# Mutational analysis of a minibinder against a carrier domain-containing protein

The target was a carrier domain-containing protein from Acidobacteriota, or possibly one domain of it.

Target sequence: MTQHIEVEAPGSVDASGLPTSSDGRQPNSPSERYMASLWTEIIGVEEVLLPNTFIEVGGNSLTLNIILNRIETEKEVTFDAGLFFEPSSSSLLEIAKELDRLLAERKGSAQE

Starting minibinder sequence: EDLIEVVIDQMADLAEPLADGELSPEEVVELIDELEEEVDDVLDNGPDGDPESRNIRRQLEALFAEGRYLAKNLDAEELLAVLRRYRQ

Here is the predicted structure of the unmutated complex.
Amino acid sequence: MTQHIEVEAPGSVDASGLPTSSDGRQPNSPSERYMASLWTEIIGVEEVLLPNTFIEVGGNSLTLNIILNRIETEKEVTFDAGLFFEPSSSSLLEIAKELDRLLAERKGSAQE
Amino acid sequence: EDLIEVVIDQMADLAEPLADGELSPEEVVELIDELEEEVDDVLDNGPDGDPESRNIRRQLEALFAEGRYLAKNLDAEELLAVLRRYRQ
Repeated sequence: MTQHIEVEAPGSVDASGLPTSSDGRQPNSPSERYMASLWTEIIGVEEVLLPNTFIEVGGNSLTLNIILNRIETEKEVTFDAGLFFEPSSSSLLEIAKELDRLLAERKGSAQE
Repeated sequence: EDLIEVVIDQMADLAEPLADGELSPEEVVELIDELEEEVDDVLDNGPDGDPESRNIRRQLEALFAEGRYLAKNLDAEELLAVLRRYRQ
């Protein structure tokens, strides 16, 4: 028995009738997916694409504290909170890159 | 313990001058930077590794980062709204 499960099609059109549906730049790396899931869970945004910034999706210092505490518990790294409020570093893509950097740094320093 | 309340009160005092133009966004950012230095001095005088001091530092770092962002965007009303949530 095969169930028909349809992925909800994203996108909408404006009054001009042009399709605006796009899969955008979806999170794909483990850190990108991990971070996107945290933003969805804690901020409540339904979908996070790589160019979306923390502020853009509704993040603030209260949700950030919850997110960073979760990351410290689960991944044992500590983020610089200021990154989440700077346009050049606060996209999902850039935050995931920083997570990867911190994870690599954590492994290299854990022997001391 | 009451360090968070002091920070909240001092940052809230910046909202009206920011909204009135008495302080520029850059001046408010500088005042937040100075407040953060004072907080760091207070927390650094305690024993290292205290979990409560570390949690307070992380909370305040996030609040300071948002406060500077809101000051740069001249959003005094949102600054007060954020600070009000911390008082709860």

All structures were computer models, and all binding outcomes were predicted from them rather than measured.

## Y69L

Y69L, in the binder's third helix, was predicted to weaken binding relative to the starting design, which remained the running best. Tyrosine rested against target I55 and F85, and leucine reached both as well. With the partners unchanged, the broad aromatic ring may simply have covered this hydrophobic patch better than the smaller side chain.

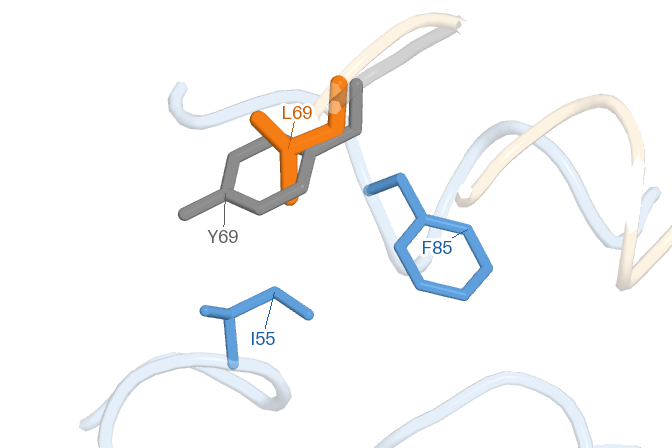
Y69L beside target I55 and F85, with the old side chain in gray, the new one in orange and target residues in blue. In every panel, a dashed line is a polar contact in that particular model; only those that persist from model to model count as bonds in the text.

## A62T

With A62T, also in helix 3, the modelled interaction became stronger. Alanine had touched only target S61. Threonine kept that contact, added a hydrogen bond to the S61 backbone and extended to target L64 and N65. Its hydroxyl and methyl groups apparently supplied a polar anchor and a closer fit for little extra bulk. This design became the running best.

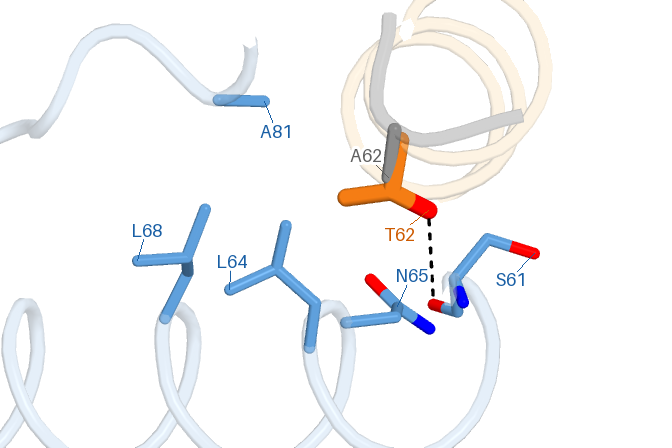
A62T with target S61, L64, N65, L68 and A81.

## T62I

The T62I design was predicted to bind much more weakly than the running best. Isoleucine contacted target S61, L64 and N65 and reached L68, but could not hydrogen-bond to the S61 backbone. Binder E66 also lost its own bond to that backbone and its close fit against target N60 and S61, suggesting that the larger side chain disturbed its neighbour one turn away. Threonine was retained.

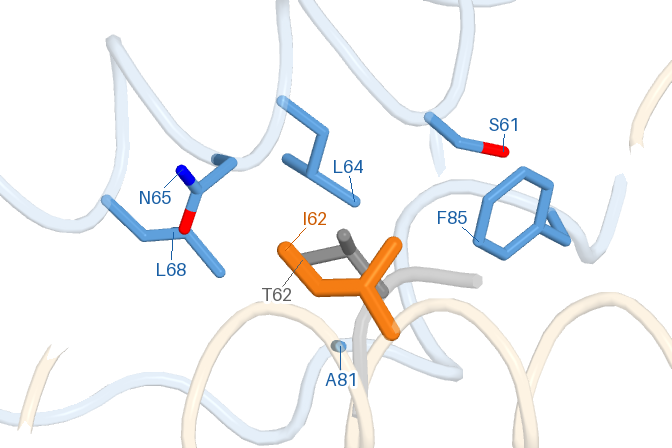
T62I among target S61, L64, N65, L68, A81 and F85.

## L63I

L63I, at the next position in helix 3, was predicted to be deleterious and was not kept. Both side chains only grazed target S61, so the contacts did not explain the result. Isoleucine branches closer to the backbone than leucine and may have sat less comfortably in the binder's helix.

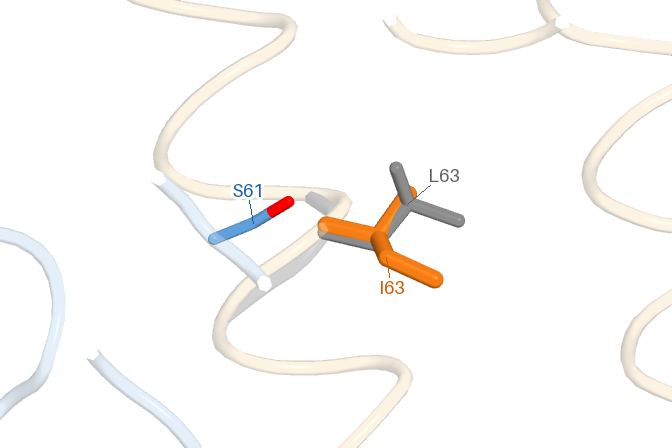
L63I near target S61.

## R58E and R85M

Combining R58E in helix 3 with R85M in helix 4 was predicted to be very harmful. In the running best, binder R58 formed a salt bridge with target E72 and hydrogen bonds to N69 and the L68 backbone, while binder R85 lay against target L62. The mutant could not be placed reliably on the target and was discarded. Repulsion between the new glutamate and target E72 was a plausible cause, although neither mutation was tested alone.

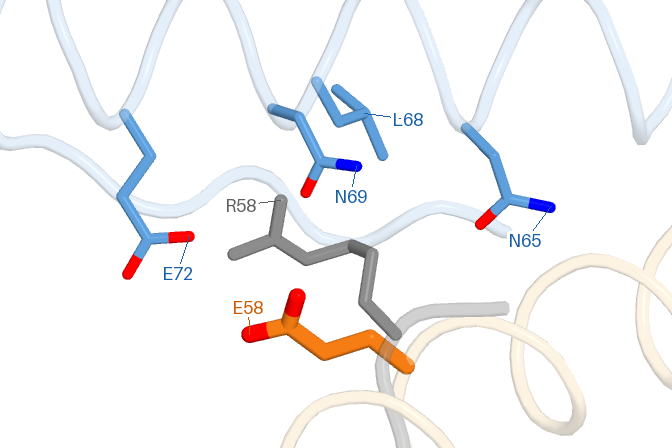
R58E with target N65, L68, N69 and E72.

## A65D

A65D in helix 3 made the modelled interaction much weaker. Alanine had nestled against target A81 and F85. Aspartate still touched F85 and gained a hydrogen bond to the backbone of target G82, but it lost A81 and brought a negative charge close to target D80. Repulsion and the cost of putting a carboxylate on a nonpolar surface probably outweighed the new bond. Alanine stayed.

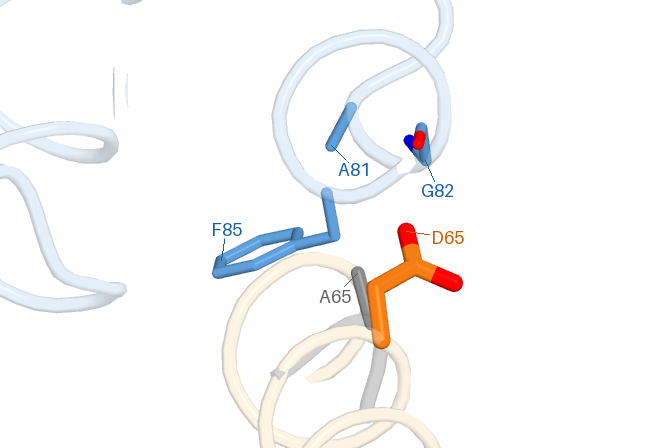
A65D beside target A81, G82 and F85.

## T62P

T62P was predicted to bind more weakly than the running best and was set aside. Proline preserved the contacts with target S61, L64 and N65, but not the hydrogen bond to the S61 backbone. That loss was a likely contributor, and proline, which lacks a backbone amide hydrogen, may also have strained helix 3.

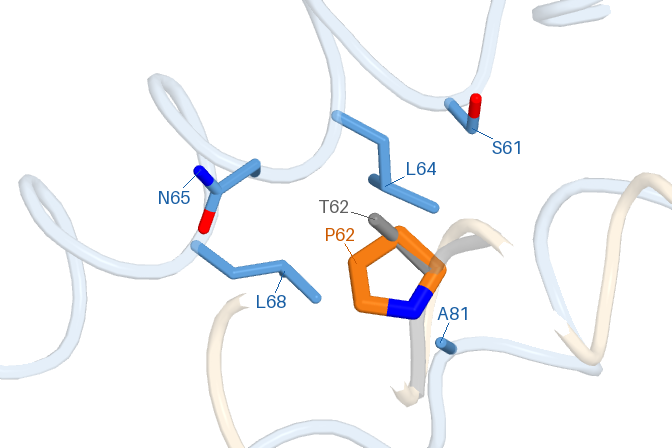
T62P with target S61, L64, N65, L68 and A81.

## Q59S

The helix 3 mutation Q59S was predicted to be neutral. Glutamine made only marginal contact with target N65 in the running best, whereas serine formed a hydrogen bond to it. The bond may have done little more than replace those that both groups could make with water. Q59S was not carried forward.

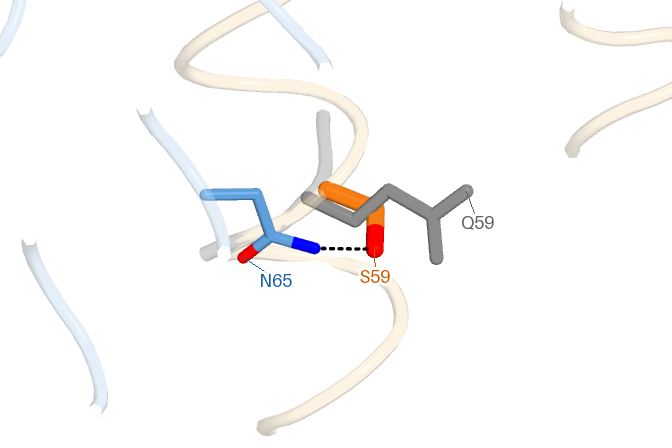
Q59S next to target N65.

## T62V

With T62V, the modelled interaction weakened sharply, and the running best was unchanged. Valine met the same target residues as threonine, S61, L64 and N65, without bonding to the S61 backbone. The two side chains are nearly the same shape, with a methyl in place of the hydroxyl, so this comparison pointed to the hydroxyl as the important feature.

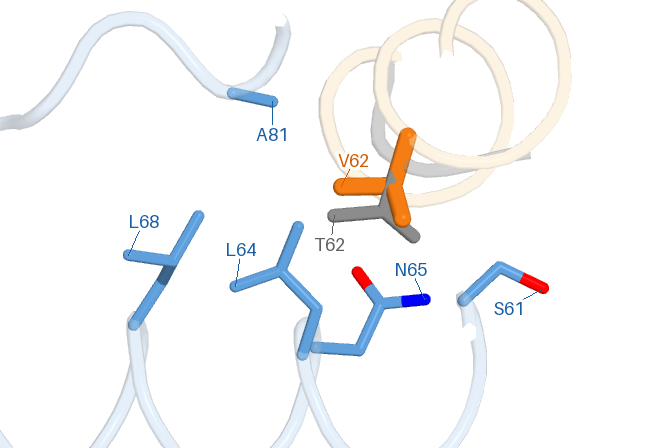
T62V among target S61, L64, N65, L68 and A81.

## T62L

T62L was predicted to be strongly deleterious. Leucine spread beyond target S61, L64 and N65 to L68 and A81, but the bond to the S61 backbone disappeared and binder A65 lost its contact with target A81. As with isoleucine, wider nonpolar contact seemed a poor exchange for a hydrogen bond and an undisturbed neighbour. The running best kept T62.

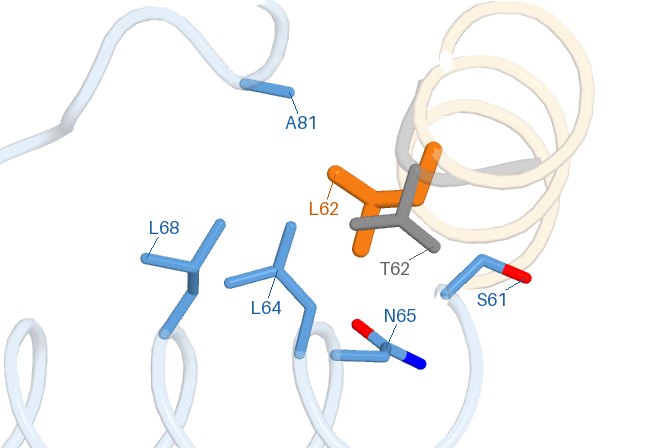
T62L surrounded by target S61, L64, N65, L68 and A81.

## L70R

The design carrying L70R in helix 3 was predicted to bind more tightly. Leucine had made no consistent contact with the target, and arginine only brushed target I55 and G59. Elsewhere, binder Q59 settled against target N65, while the salt bridge from binder K72 to target E86 was lost. These mixed changes suggested a small shift in the binder's seating but gave no clear explanation. L70R joined A62T in the running best.

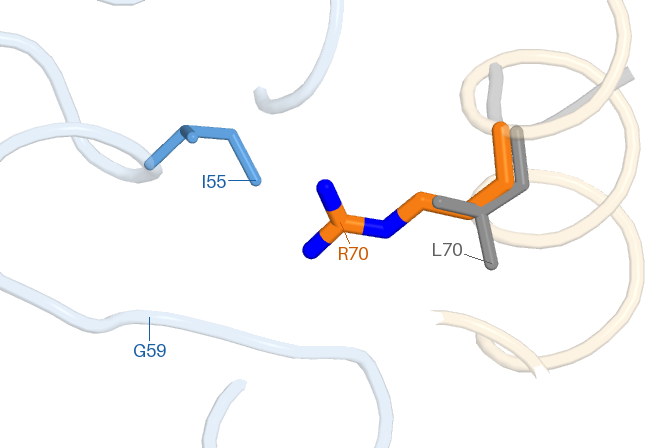
L70R near target I55 and G59.

## E26A

E26A, in helix 2, was predicted to be harmless but offered no gain, and it was not adopted. Neither glutamate nor alanine engaged the target in a sustained way, consistent with a position whose charge mattered little to the interface.

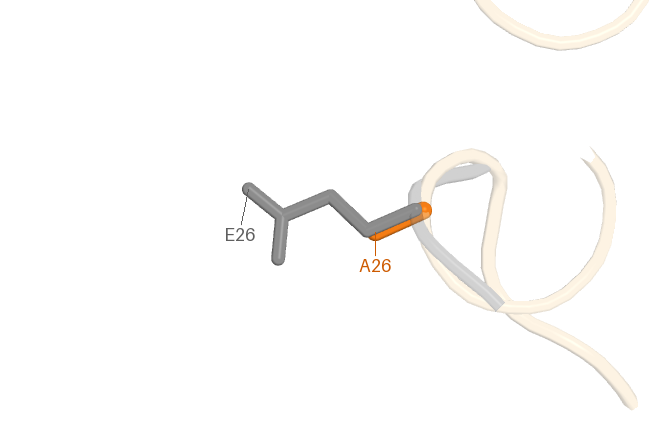
E26A, with no target residue close enough to be drawn.

## Y86F

Y86F in helix 4 greatly weakened the modelled interaction. Tyrosine had leaned on target L62 and hydrogen-bonded to target S61. Phenylalanine touched both residues but lacked the hydroxyl needed for that bond. The salt bridge between binder K72 and target E86 returned without rescuing the design, which suggested that the bond to S61 was worth more. Y86 was retained.

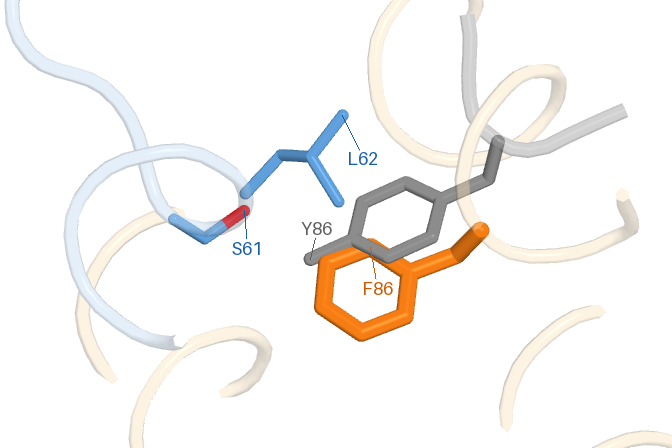
Y86F beside target S61 and L62.

## E66R

The helix 3 mutation E66R was predicted to be highly deleterious and was dropped. Glutamate had fitted against target N60, S61 and F85, forming hydrogen bonds with both the side chain and the backbone of S61. No dependable binding arrangement emerged for the mutant. Arginine is longer, positively charged and a hydrogen-bond donor, so it presumably could not replace the carboxylate as an acceptor.

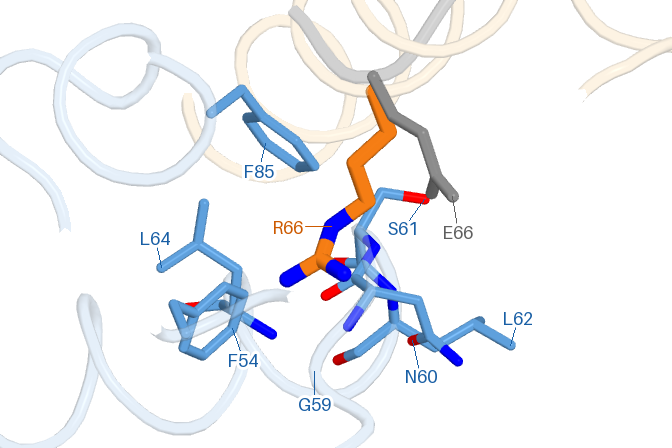
E66R laid onto the earlier design's pose, with nearby target residues including N60, S61, L62 and F85.

## L31R and E61D

Together, L31R in helix 2 and E61D in helix 3 were predicted to be beneficial. Binder position 31 had no lasting target contact before or after, and both acidic residues at position 61 only skimmed target A81. The contacts therefore did not account for the gain, which could not be assigned to either mutation. Both entered the running best alongside A62T and L70R.

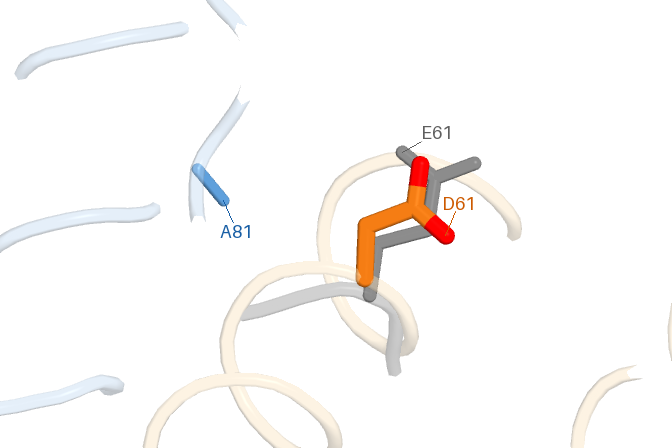
E61D near target A81.

## R58Y and R70I

The design with R58Y and R70I, both in helix 3, was predicted to bind far more weakly and was rejected. Binder R58 had hydrogen-bonded to target N65 and N69 and paired its charge with E72. Tyrosine lay along target L68, N69 and E72 and hydrogen-bonded to E72, but gave up the salt bridge and the bonds to both asparagines. R70I removed a faint contact with target I55.

New hydrogen bonds from binder R54 to target N69 and T73, and from binder N55 to target N69, did not compensate. Loss of the R58 network was a plausible cause, but the design also removed the previously helpful R70, and the two effects could not be separated.

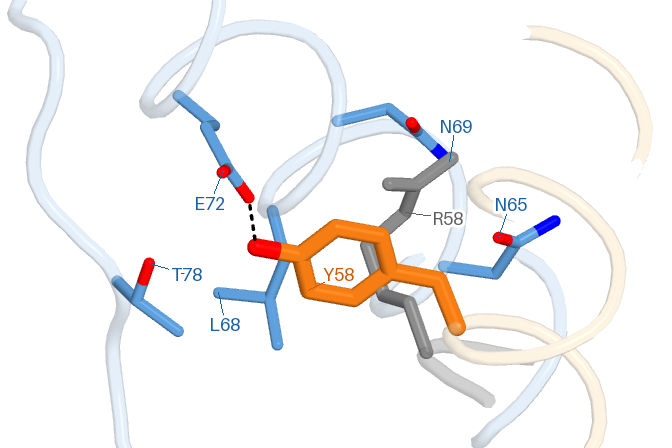
R58Y with target N65, L68, N69, E72 and T78.

## R54V and E66P

Pairing R54V with E66P in helix 3 was predicted to be severely harmful, and neither mutation was kept. Binder R54 had made only glancing contact with target E72, whereas E66 had held target S61 through its side chain and backbone. The mutant's position on the target was too uncertain to assign contacts. Proline removed the carboxylate and may have distorted the helix, making it the likelier cause, though its effect was not isolated.

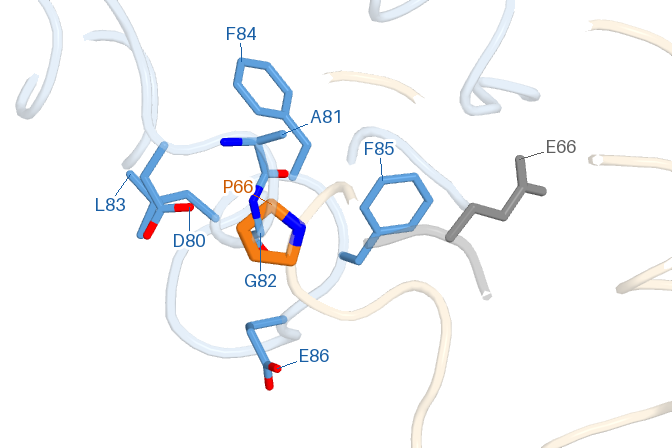
E66P laid onto the earlier design's pose, with target residues D80 through E86.

## E16R and L35V

The modelled interaction was essentially unchanged by E16R in helix 1 together with L35V in helix 2. Neither position made persistent contact with the target in either design, which probably explained why a charge reversal and a smaller hydrophobic side chain were tolerated. The running best stayed as it was.

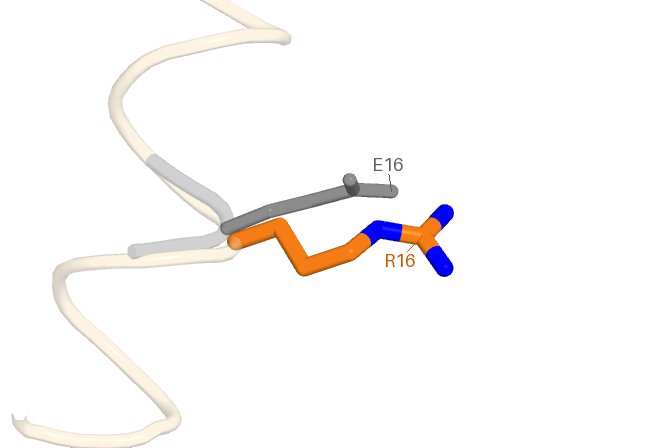
E16R, with no target residue near enough to appear.

## D40N and R85E

D40N in helix 2 and R85E in helix 4 were predicted to be neutral as a pair and were not adopted. Binder position 40 had no stable target contact in either form. At position 85, glutamate rested against target L62 as arginine had, suggesting that this contact relied on the side chain's hydrocarbon portion more than on its charge.

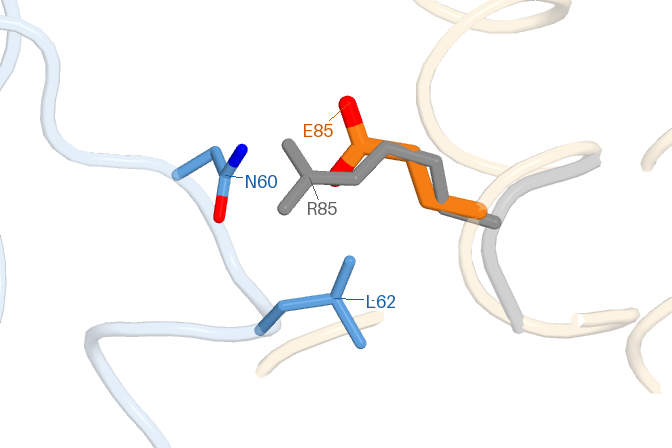
R85E beside target N60 and L62.

## The design with L31R, E61D, A62T and L70R

The best design overall carried L31R, E61D, A62T and L70R. It was predicted to bind much more tightly than the starting design, and its interface was modelled with confidence.

Final minibinder sequence: EDLIEVVIDQMADLAEPLADGELSPEEVVERIDELEEEVDDVLDNGPDGDPESRNIRRQLDTLFAEGRYRAKNLDAEELLAVLRRYRQ

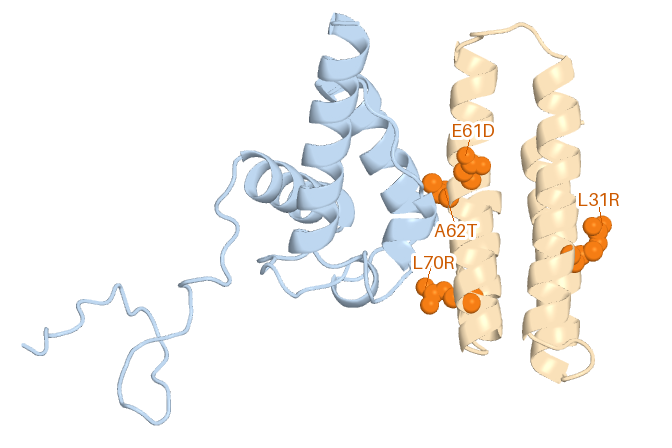
The final complex, with the target in pale blue, the binder in pale orange and the side chains that differ from the start as orange spheres.

## What the predictions favoured

The predictions favoured a binder that surrounded target S61 with hydrogen-bonding groups from helices 3 and 4: a compact hydroxyl at T62, a carboxylate at E66 and a phenolic hydroxyl at Y86. The clearest evidence came from T62V and Y86F, which preserved most of the shape yet sharply weakened predicted binding. The favoured designs also kept a long, positive side chain at binder position 58, facing target N65, N69 and E72, although R58 was only ever replaced alongside another mutation.

Nonpolar contacts flanked this centre. The models preferred a small, uncharged residue at binder position 65 against target A81 and F85, and tyrosine over leucine at position 69 against target I55 and F85. Binder V82, R85 and Y86 covered target L62, with position 85 appearing to accept either charge. At the binder's margins, position 59 tolerated glutamine or serine, while L63, R70 and the R31 and D61 pair were favoured for reasons the contacts left unclear.

The changes to avoid in the binder, according to these predictions, were nonpolar residues at position 62, loss of the Y86 hydroxyl, arginine at 66 and a negative charge at 65 near target D80. Designs that put proline in helix 3 or replaced R58 also fared poorly. Added contacts did not make up for losing the hydrogen bonds to target S61.